# Fitting a minibinder to a charged face of cytochrome c

How do you get a small protein to sit on a surface that is both charged and oily? That is the problem posed by this site on cytochrome c from Sneathiella. Its lysines and arginines are comfortable in water, and covering them has a cost. Among them lie methionine, leucine and phenylalanine side chains, along with glycines that leave helix backbone exposed.

The target sequence: MKVMLTKTAVAMLAGAALFMGIATAHSESTGNAEADFRIAEMKKLGMNMGAIGKVAKGEMSYSDSLNDNAMQIAEIAANMGKLFPEGSGVEASRAKPEIWTEKDAFQKDIENLQAAATQLVAAVKTGDQAMIGAALKETGGTCGACHKQFRKPKD

Our starting minibinder, 92 residues long: ENELYDLLDEIKENYAAGDYRGAGRTFRRFVEASERLFRKLGYSPELQKELDELVELFEELKRRGATRESIEEFISAMEDYMIALIPENPDW

The two are predicted to dock like this:
Amino acid sequence: MKVMLTKTAVAMLAGAALFMGIATAHSESTGNAEADFRIAEMKKLGMNMGAIGKVAKGEMSYSDSLNDNAMQIAEIAANMGKLFPEGSGVEASRAKPEIWTEKDAFQKDIENLQAAATQLVAAVKTGDQAMIGAALKETGGTCGACHKQFRKPKD
Amino acid sequence: ENELYDLLDEIKENYAAGDYRGAGRTFRRFVEASERLFRKLGYSPELQKELDELVELFEELKRRGATRESIEEFISAMEDYMIALIPENPDW
């Protein structure tokens, strides 16, 4: 019974993946609405970083729409602390408990991100590819510093 | 990701200490860790291309000799690679 259901589910997923793969591409819920929202906001932040990155590398041309990408990064950065309410560090989340026990260190990483995001907005406004690239690297460094201290490794 | 950031910091420390052979060993570990991460994230030809470009840049740095400028260029390329990983690993 269980083996047959398992094999049937795998076969149906393989057959349905052509149509359902896009609809089921998202990770399953953590079971906590605050953690789920946090993950969605981090995805938006990362996508905006990636879009600016393509322009900084010369893979895409600068356009005024890049300012929207930078502003969204700054908006998410401004609200970063609100993404980590107490109780949202559920088992399915990768957030470390140190976020809530080492509050001063976490707040410092947030402030570093916020400062870098402000400089990124200013750099993108200039349209200068080199200035955009430098500001983006600084912003990415603040992302990495926080992730290194406060996010569990991916399983 | 976390491992990759630790390895990048170690590479910077290797170069700051003049330990170019150590930087090379640490970069090999960085490549291996990246490939393990790609298996967990699902293969991306774009990320693999980015990693391959880093490897090529490192090999060029070895052939031409390490200078302050060439080391800075390599580190900058590694930082660009870390940025390209961000949208592929959003889970918190």
């Amino acid at each position: 019974m269980k083996v047959m259901l398992t094999k049937t589910a795998v076969a149906m997923l393989a057959g349905a993946a052509l149509f359902m793969g896009i609809a089921t591409a998202h990770s399953e819920s953590t079971g906590n609405a605050e953690a789920d929202f946090r993950i969605a906001e981090m995805k938006k932040l990362g996508m905006n970083m990636g879009a600016i990155g393509k322009v900084a590398k010369g893979e895409m041309s600068y356009s005024d729409s890049l300012n929207d990408n930078a502003m969204q990064i700054a908006e998410i950065a401004a609200n970063m602390g609100k993404l980590f309410p107490e109780g949202s560090g559920v088992e399915a989340s990768r957030a470390k408990p140190e976020i809530w026990t080492e509050k001063d260190a976490f707040q410092k990483d947030i402030e570093n991100l916020q400062a870098a995001a402000t400089q990124l907005v200013a750099a993108v406004k200039t349209g200068d590819q080199a200035m955009i690239g430098a500001a983006l690297k600084e912003t990415g460094g603040t992302c990495g510093a926080c992730h290194k201290q406060f996010r569990k490794p991916k399983d | 990701e976390n491992e990759l950031y630790d390895l990048l910091d170690e590479i910077k420390e290797n170069y700051a200490a003049g330990d170019y052979r150590g930087a090379g060993r640490t970069f090999r570990r960085f490549v291996e860790a990246s490939e393990r991460l790609f298996r967990k994230l699902g293969y991306s030809p774009e990320l693999q291309k980015e990693l391959d470009e880093l490897v090529e840049l490192f090999e060029e740095l070895k052939r031409r000799g390490a200078t302050r400028e060439s080391i800075e260029e390599f580190i900058s390329a590694m930082e660009d690679y870390m940025i390209a990983l961000i949208p592929e690993n959003p889970d918190w």

Nothing here is measured in a lab: the structures are computed, and each effect is judged from the predicted interface.

The binder meets the target mainly through helix 1, helix 4 and the tail that follows it. Each candidate is made from the best design so far and compared with it.

## E79L

We begin in binder helix 4 with E79L, and predicted binding is greatly reduced. Glu79 rests against target Lys137, whereas the leucine candidate cannot be placed reliably on the target. Perhaps a negative charge near that lysine matters, even without a salt bridge. We keep Glu79.

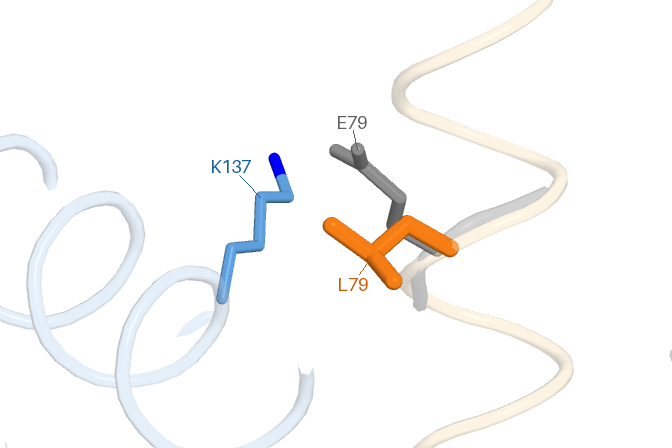
E79L overlaid on the earlier design's pose beside target Lys137, with the old side chain gray, the new one orange and target residues blue. Only one of the repeated predictions is pictured each time, with dashes for its possible hydrogen bonds; a bond that most other predictions lack is treated as absent in the text.

## W92I

At the tip of the binder's tail, W92I leaves predicted binding essentially unchanged. Trp92 fills a broad pocket and hydrogen-bonds to target His147. Isoleucine touches only target Met42, Phe84, Ala95 and Arg151, and binder Asp91 loses its bonds to target Arg94 and Lys154. The contacts don't explain why these losses cost so little. Trp92 stays.

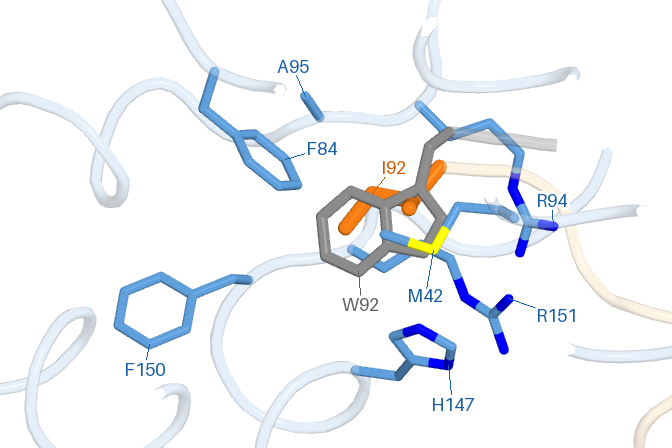
W92I among target Met42, Phe84, Ala95, His147 and Arg151.

## I86M

With I86M, in helix 4, predicted binding is improved. Ile86 meets only target Gly46, while methionine also reaches target Met49 and Cys143. Its longer, flexible chain plausibly fits this nonpolar patch better. Next door, the backbone of binder Pro87 gains a hydrogen bond to target Lys43, although binder Trp92 gives up some backbone bonds. We carry Met86 forward.

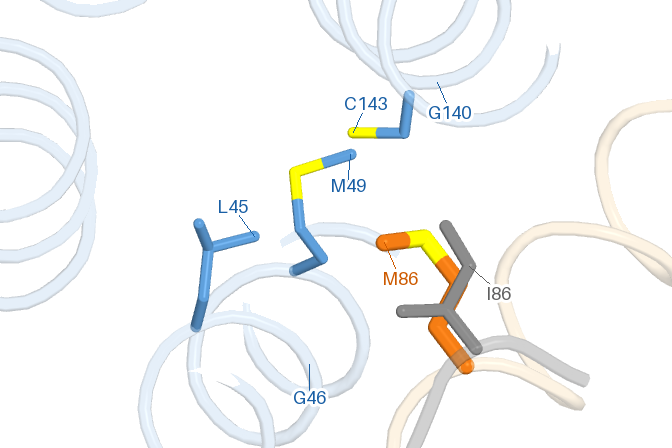
I86M with target Leu45, Gly46, Met49, Gly140 and Cys143.

## P87I

One residue along, P87I underperforms in silico. Binder Pro87 lies against target Gly46 and Met47, with that backbone bond to Lys43. Isoleucine keeps Gly46, trades Met47 for Met49 and loses the bond. The compact ring may hold the end of helix 4 in a more suitable shape, and we retain it.

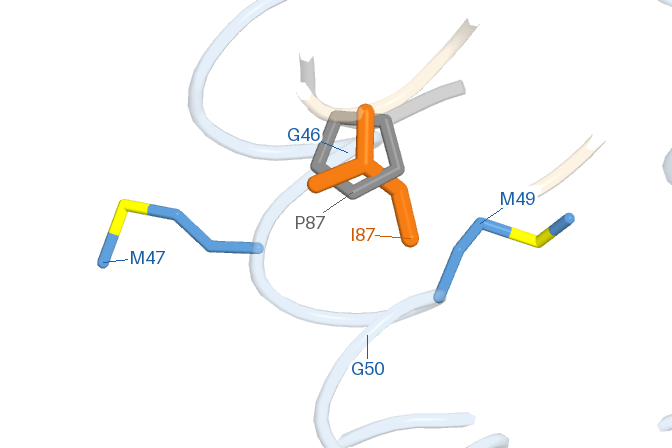
P87I beside target Gly46, Met47, Met49 and Gly50.

## W92M

Back at the tail, W92M performs about the same in silico as the best design so far. Methionine preserves the backbone hydrogen bonds to target Arg38 and Ser93 and still touches Phe84, Phe150 and Arg151, but loses the rest of the pocket. Taken with isoleucine, this suggests a smaller hydrophobic residue is enough here. We continue with Trp92.

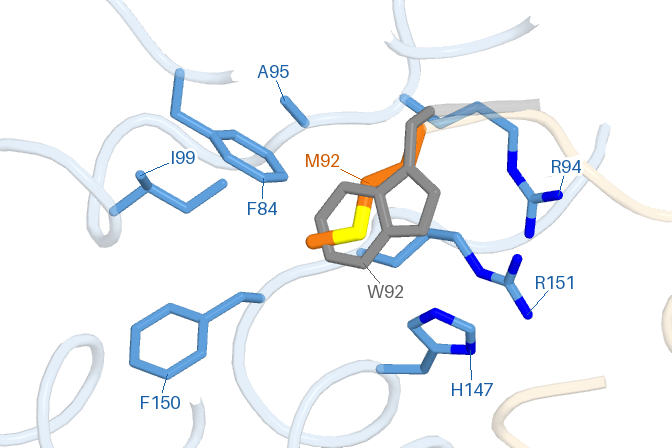
W92M amid target Phe84, Ile99, His147, Phe150 and Arg151.

## E79A

Trimming a helix 4 side chain with E79A sharply reduces predicted binding. Where the glutamate lies along target Lys137, the alanine candidate gives no trustworthy complex to inspect. Both a large and a small nonpolar residue fare badly, which points to the carboxylate more than to size. Glu79 remains.

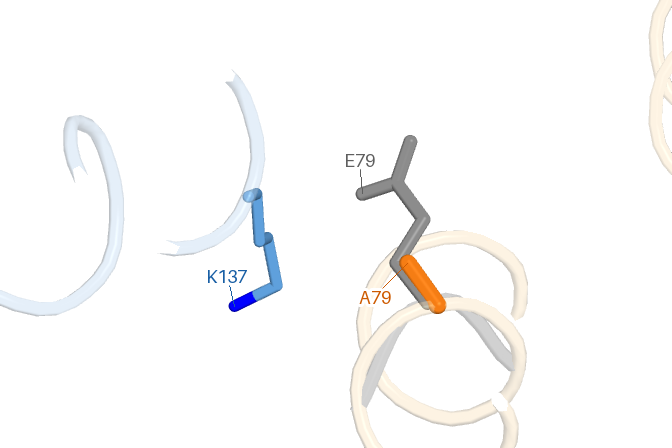
E79A superimposed on the earlier design's pose, next to target Lys137.

## D9K

D9K reverses a charge in helix 1, and the candidate underperforms badly in silico. Binder Asp9 forms a salt bridge with target Lys148. With lysine there is no dependable placement, so repulsion between the two positive charges is a reasonable inference, but one we cannot inspect. We keep the aspartate.

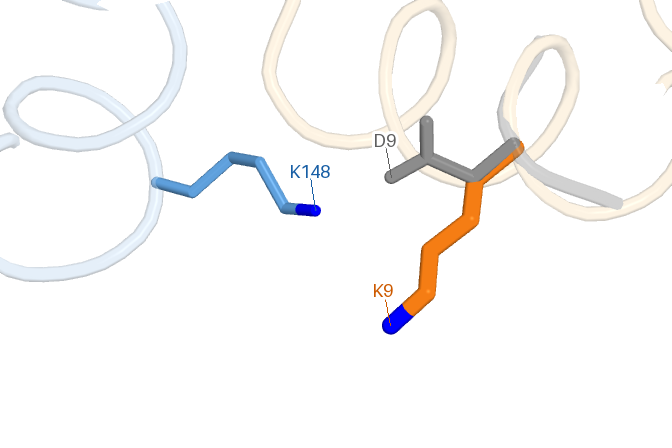
D9K laid onto the earlier design's pose, near target Lys148.

## N89D

In the tail, N89D outperforms the best design so far in silico. Asn89 hydrogen-bonds to target Arg94 and, through its own backbone, to Arg151. Aspartate keeps the backbone bond and forms salt bridges with target Arg94, Arg151 and Lys154, while binder Glu1 loses its bridge to Arg94. The shape hardly changes, so the likely benefit is a negative charge inside a positive cluster. Asp89 joins Met86.

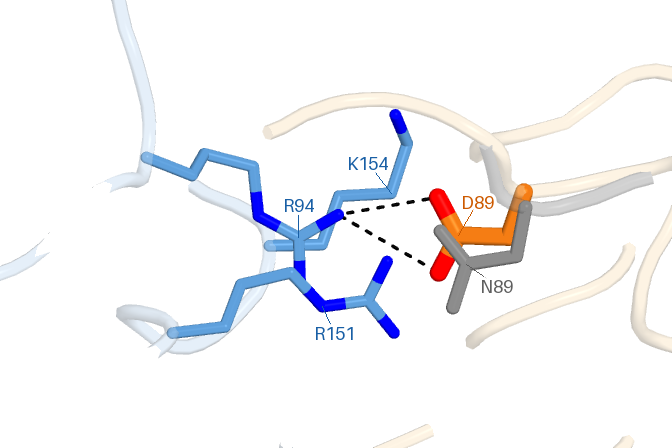
N89D with target Arg94, Arg151 and Lys154.

## P90I

With the neighboring tail mutation, P90I, predicted binding is much reduced. Pro90 nestles against target Ile39, Met42 and Lys43, and isoleucine misses Ile39. Binder Asp89 also loses its bridge to target Lys154, and binder Pro87 its bond to target Lys43. Proline restricts the backbone, so it probably helps position its neighbors. Pro90 stays.

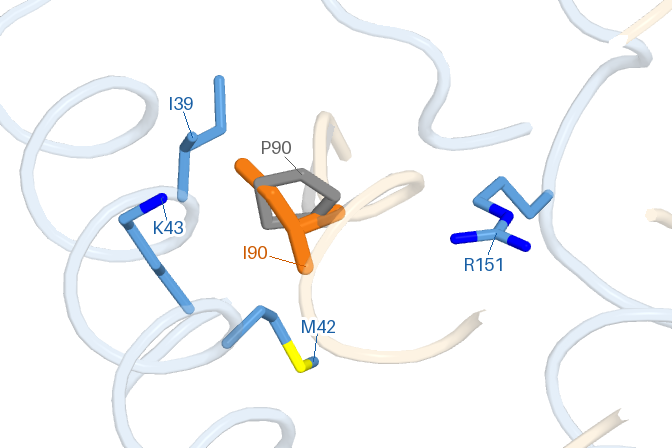
P90I near target Ile39, Met42, Lys43 and Arg151.

## D80F

D80F replaces an acid in helix 4 with an aromatic ring, and predicted binding is improved. Asp80 touches target Lys57 and forms a salt bridge with Lys137. Phenylalanine gives up that bridge but lies against both lysines, plus target Ala56, Gly133 and Leu136. Remember that most of a lysine side chain is hydrocarbon: covering this patch may be worth more than the ion pair. We carry Phe80 forward too.

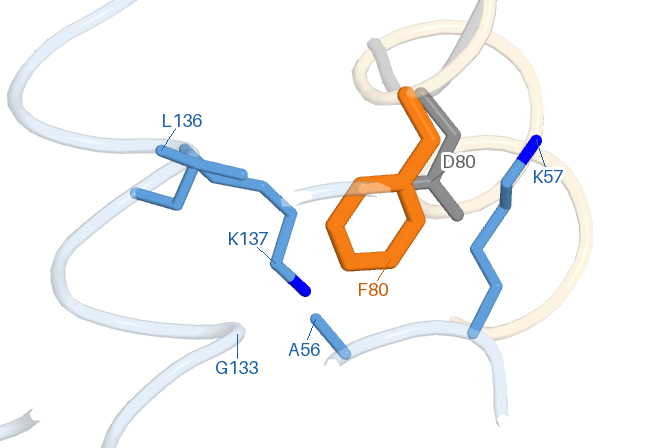
D80F among target Ala56, Lys57, Gly133, Leu136 and Lys137.

## I83L

One helical turn away, I83L greatly reduces predicted binding. Binder Ile83 contacts target Met49 and Leu136, but leucine reaches only Leu136. Binder Phe80 also loses touch with target Gly133 and Leu136. We have only moved a branch point, yet that seems enough to upset side chains that fit together. Ile83 is retained.

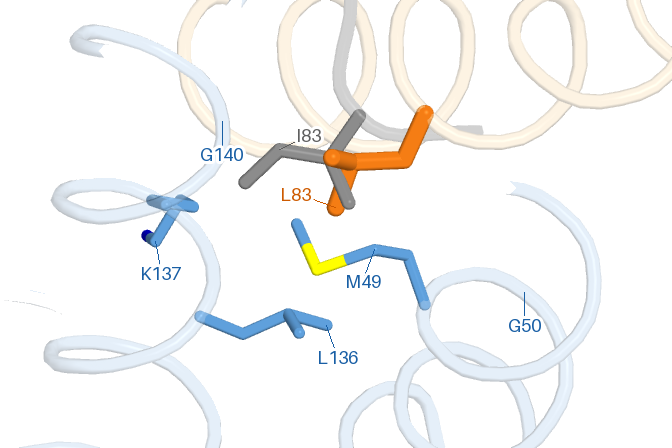
I83L with target Met49, Gly50, Leu136, Lys137 and Gly140.

## P87L

At the end of helix 4, P87L underperforms in silico by a wide margin. Leucine touches target Gly46 and Gly50, lacking proline's contact with Met47 and its backbone bond to Lys43. Over in helix 1, binder Asp9 loses its bridge to target Lys148, suggesting that the disturbance spreads across the interface. We keep proline.

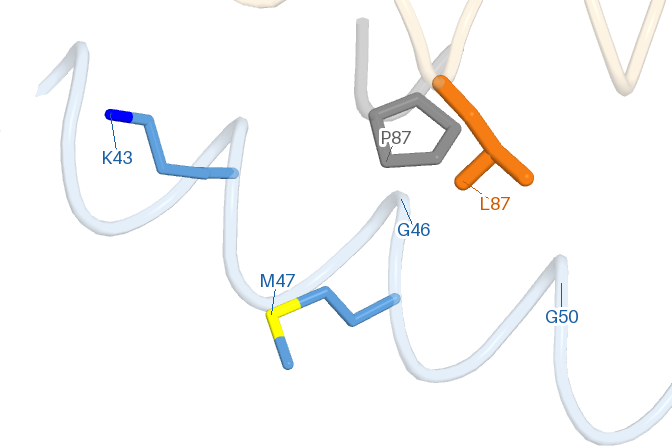
P87L beside target Lys43, Gly46, Met47 and Gly50.

## M86K

M86K puts a positive charge into helix 4, and predicted binding is reduced. Of methionine's target partners, Gly46, Met49 and Cys143, lysine keeps only the cysteine. The bridge from binder Asp9 to target Lys148 also disappears. Lysine is long and flexible too, so this patch seems to call for nonpolar character as well as reach. Met86 remains.

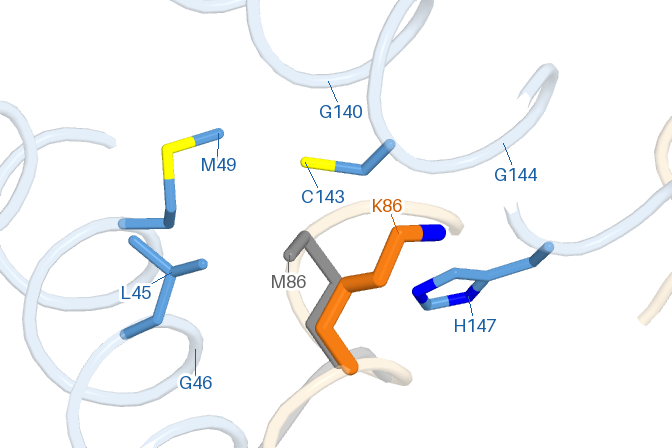
M86K amid target Gly46, Met49, Gly140, Cys143 and His147.

## L41I

In helix 2, L41I leaves predicted binding about unchanged. Either side chain leans on target Lys154. Here the branch point seems unimportant, perhaps because a flexible loop lysine can accommodate both shapes. We stay with Leu41.

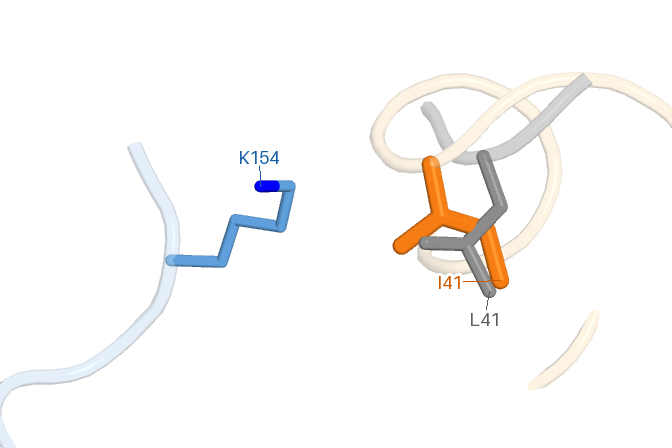
L41I next to target Lys154.

## E1F

The candidate carrying E1F, at the binder's amino terminus, underperforms in silico. Glu1 hydrogen-bonds to target His147 and forms a salt bridge with Arg151, while phenylalanine merely grazes that arginine. The ring apparently sacrifices polar interactions without finding a surface to cover. Glu1 is kept.

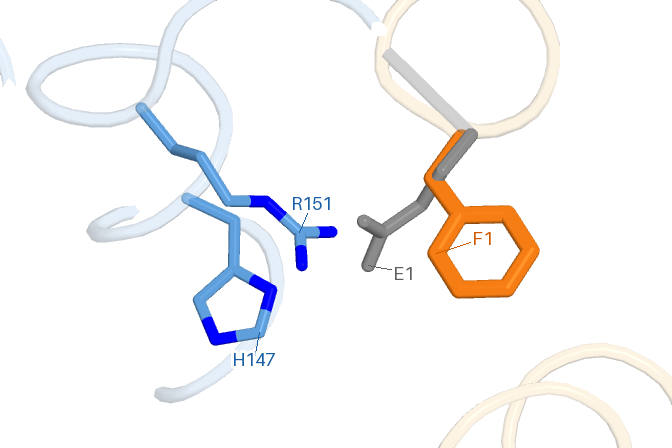
E1F with target His147 and Arg151.

## P87H

P87H brings a polar ring to the end of helix 4, and predicted binding is steeply reduced. Like proline, histidine touches target Gly46 and Met47. It adds a hydrogen bond to the Met47 backbone but loses the one to target Lys43, and binder Met86 leaves target Gly46 and Met49 for His147. Isoleucine, leucine and histidine all fall short here, which suggests that proline's small size and constrained backbone are what count. We hold on to Pro87.

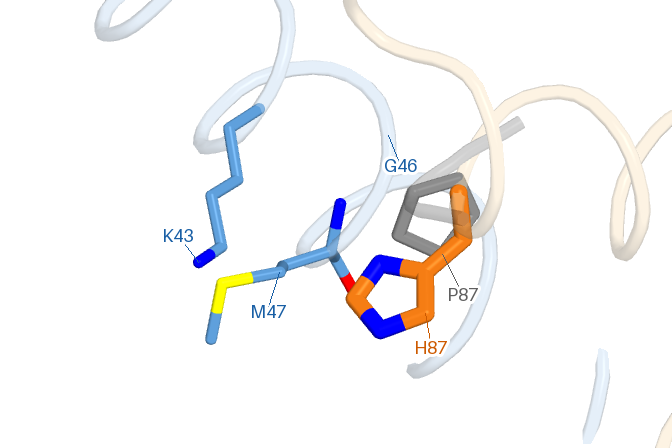
P87H beside target Lys43, Gly46 and Met47.

## D91R

Reversing a tail charge with D91R reduces predicted binding. Asp91 pairs with target Lys154. Arginine loses that salt bridge, though it keeps the backbone bond to target Arg151, touches Ile39 and Arg94, and hydrogen-bonds to the backbones of target Glu28 and Ala92. Those additions presumably cannot offset placing a positive charge in such a basic neighborhood. Asp91 stays.

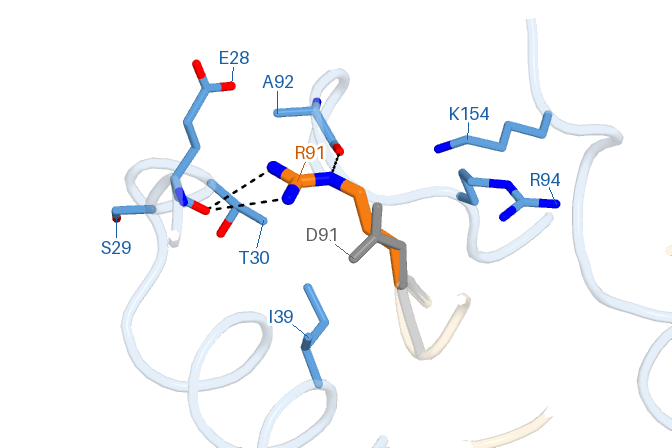
D91R among target Glu28, Ile39, Ala92, Arg94 and Lys154.

## D80F+I86M+N89D

The best design overall is D80F+I86M+N89D. It far outperforms the starting minibinder in silico, and its interface is predicted with confidence.

Its sequence: ENELYDLLDEIKENYAAGDYRGAGRTFRRFVEASERLFRKLGYSPELQKELDELVELFEELKRRGATRESIEEFISAMEFYMIALMPEDPDW

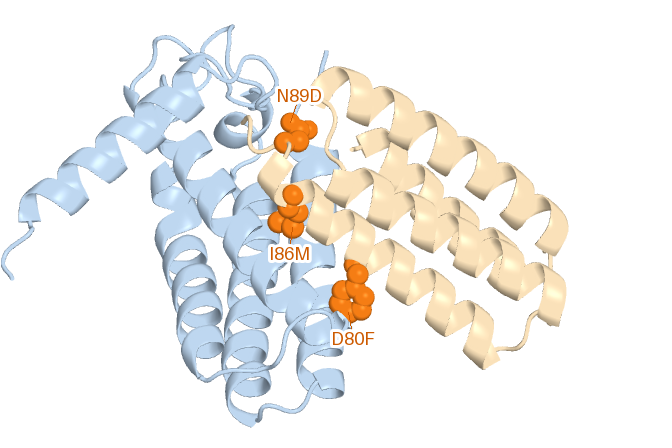
The whole final complex, with the target pale blue, the binder pale orange and the side chains of D80F+I86M+N89D as orange spheres.

## What this target wants from a binder

So how do we meet a surface that is both charged and oily? Along binder helix 4, the predictions favor closely fitted nonpolar side chains: an aromatic ring at 80 over target Ala56 and Leu136, isoleucine at 83 between target Met49 and Leu136, and methionine at 86 reaching target Met49 and Cys143. They also favor proline at 87 and 90, probably to shape the passage from helix to tail.

Around that core, the predictions favor acids. Binder Glu1 faces target Arg151, binder Asp9 faces target Lys148, and binder Glu79 lies along target Lys137. In the tail, Asp89 and Asp91 serve the target's cluster of Arg94, Arg151 and Lys154. There is some freedom at binder positions 41 and 92, where the hydrophobic alternatives tried make little difference, despite tryptophan's extensive contacts.

The predictions argue against positive charge at 9, 86 or 91, nonpolar replacements at 1 or 79, and giving up either proline. They also caution against trusting a mutation because it looks conservative: leucine and isoleucine are about equivalent at 41, but far from it at 83.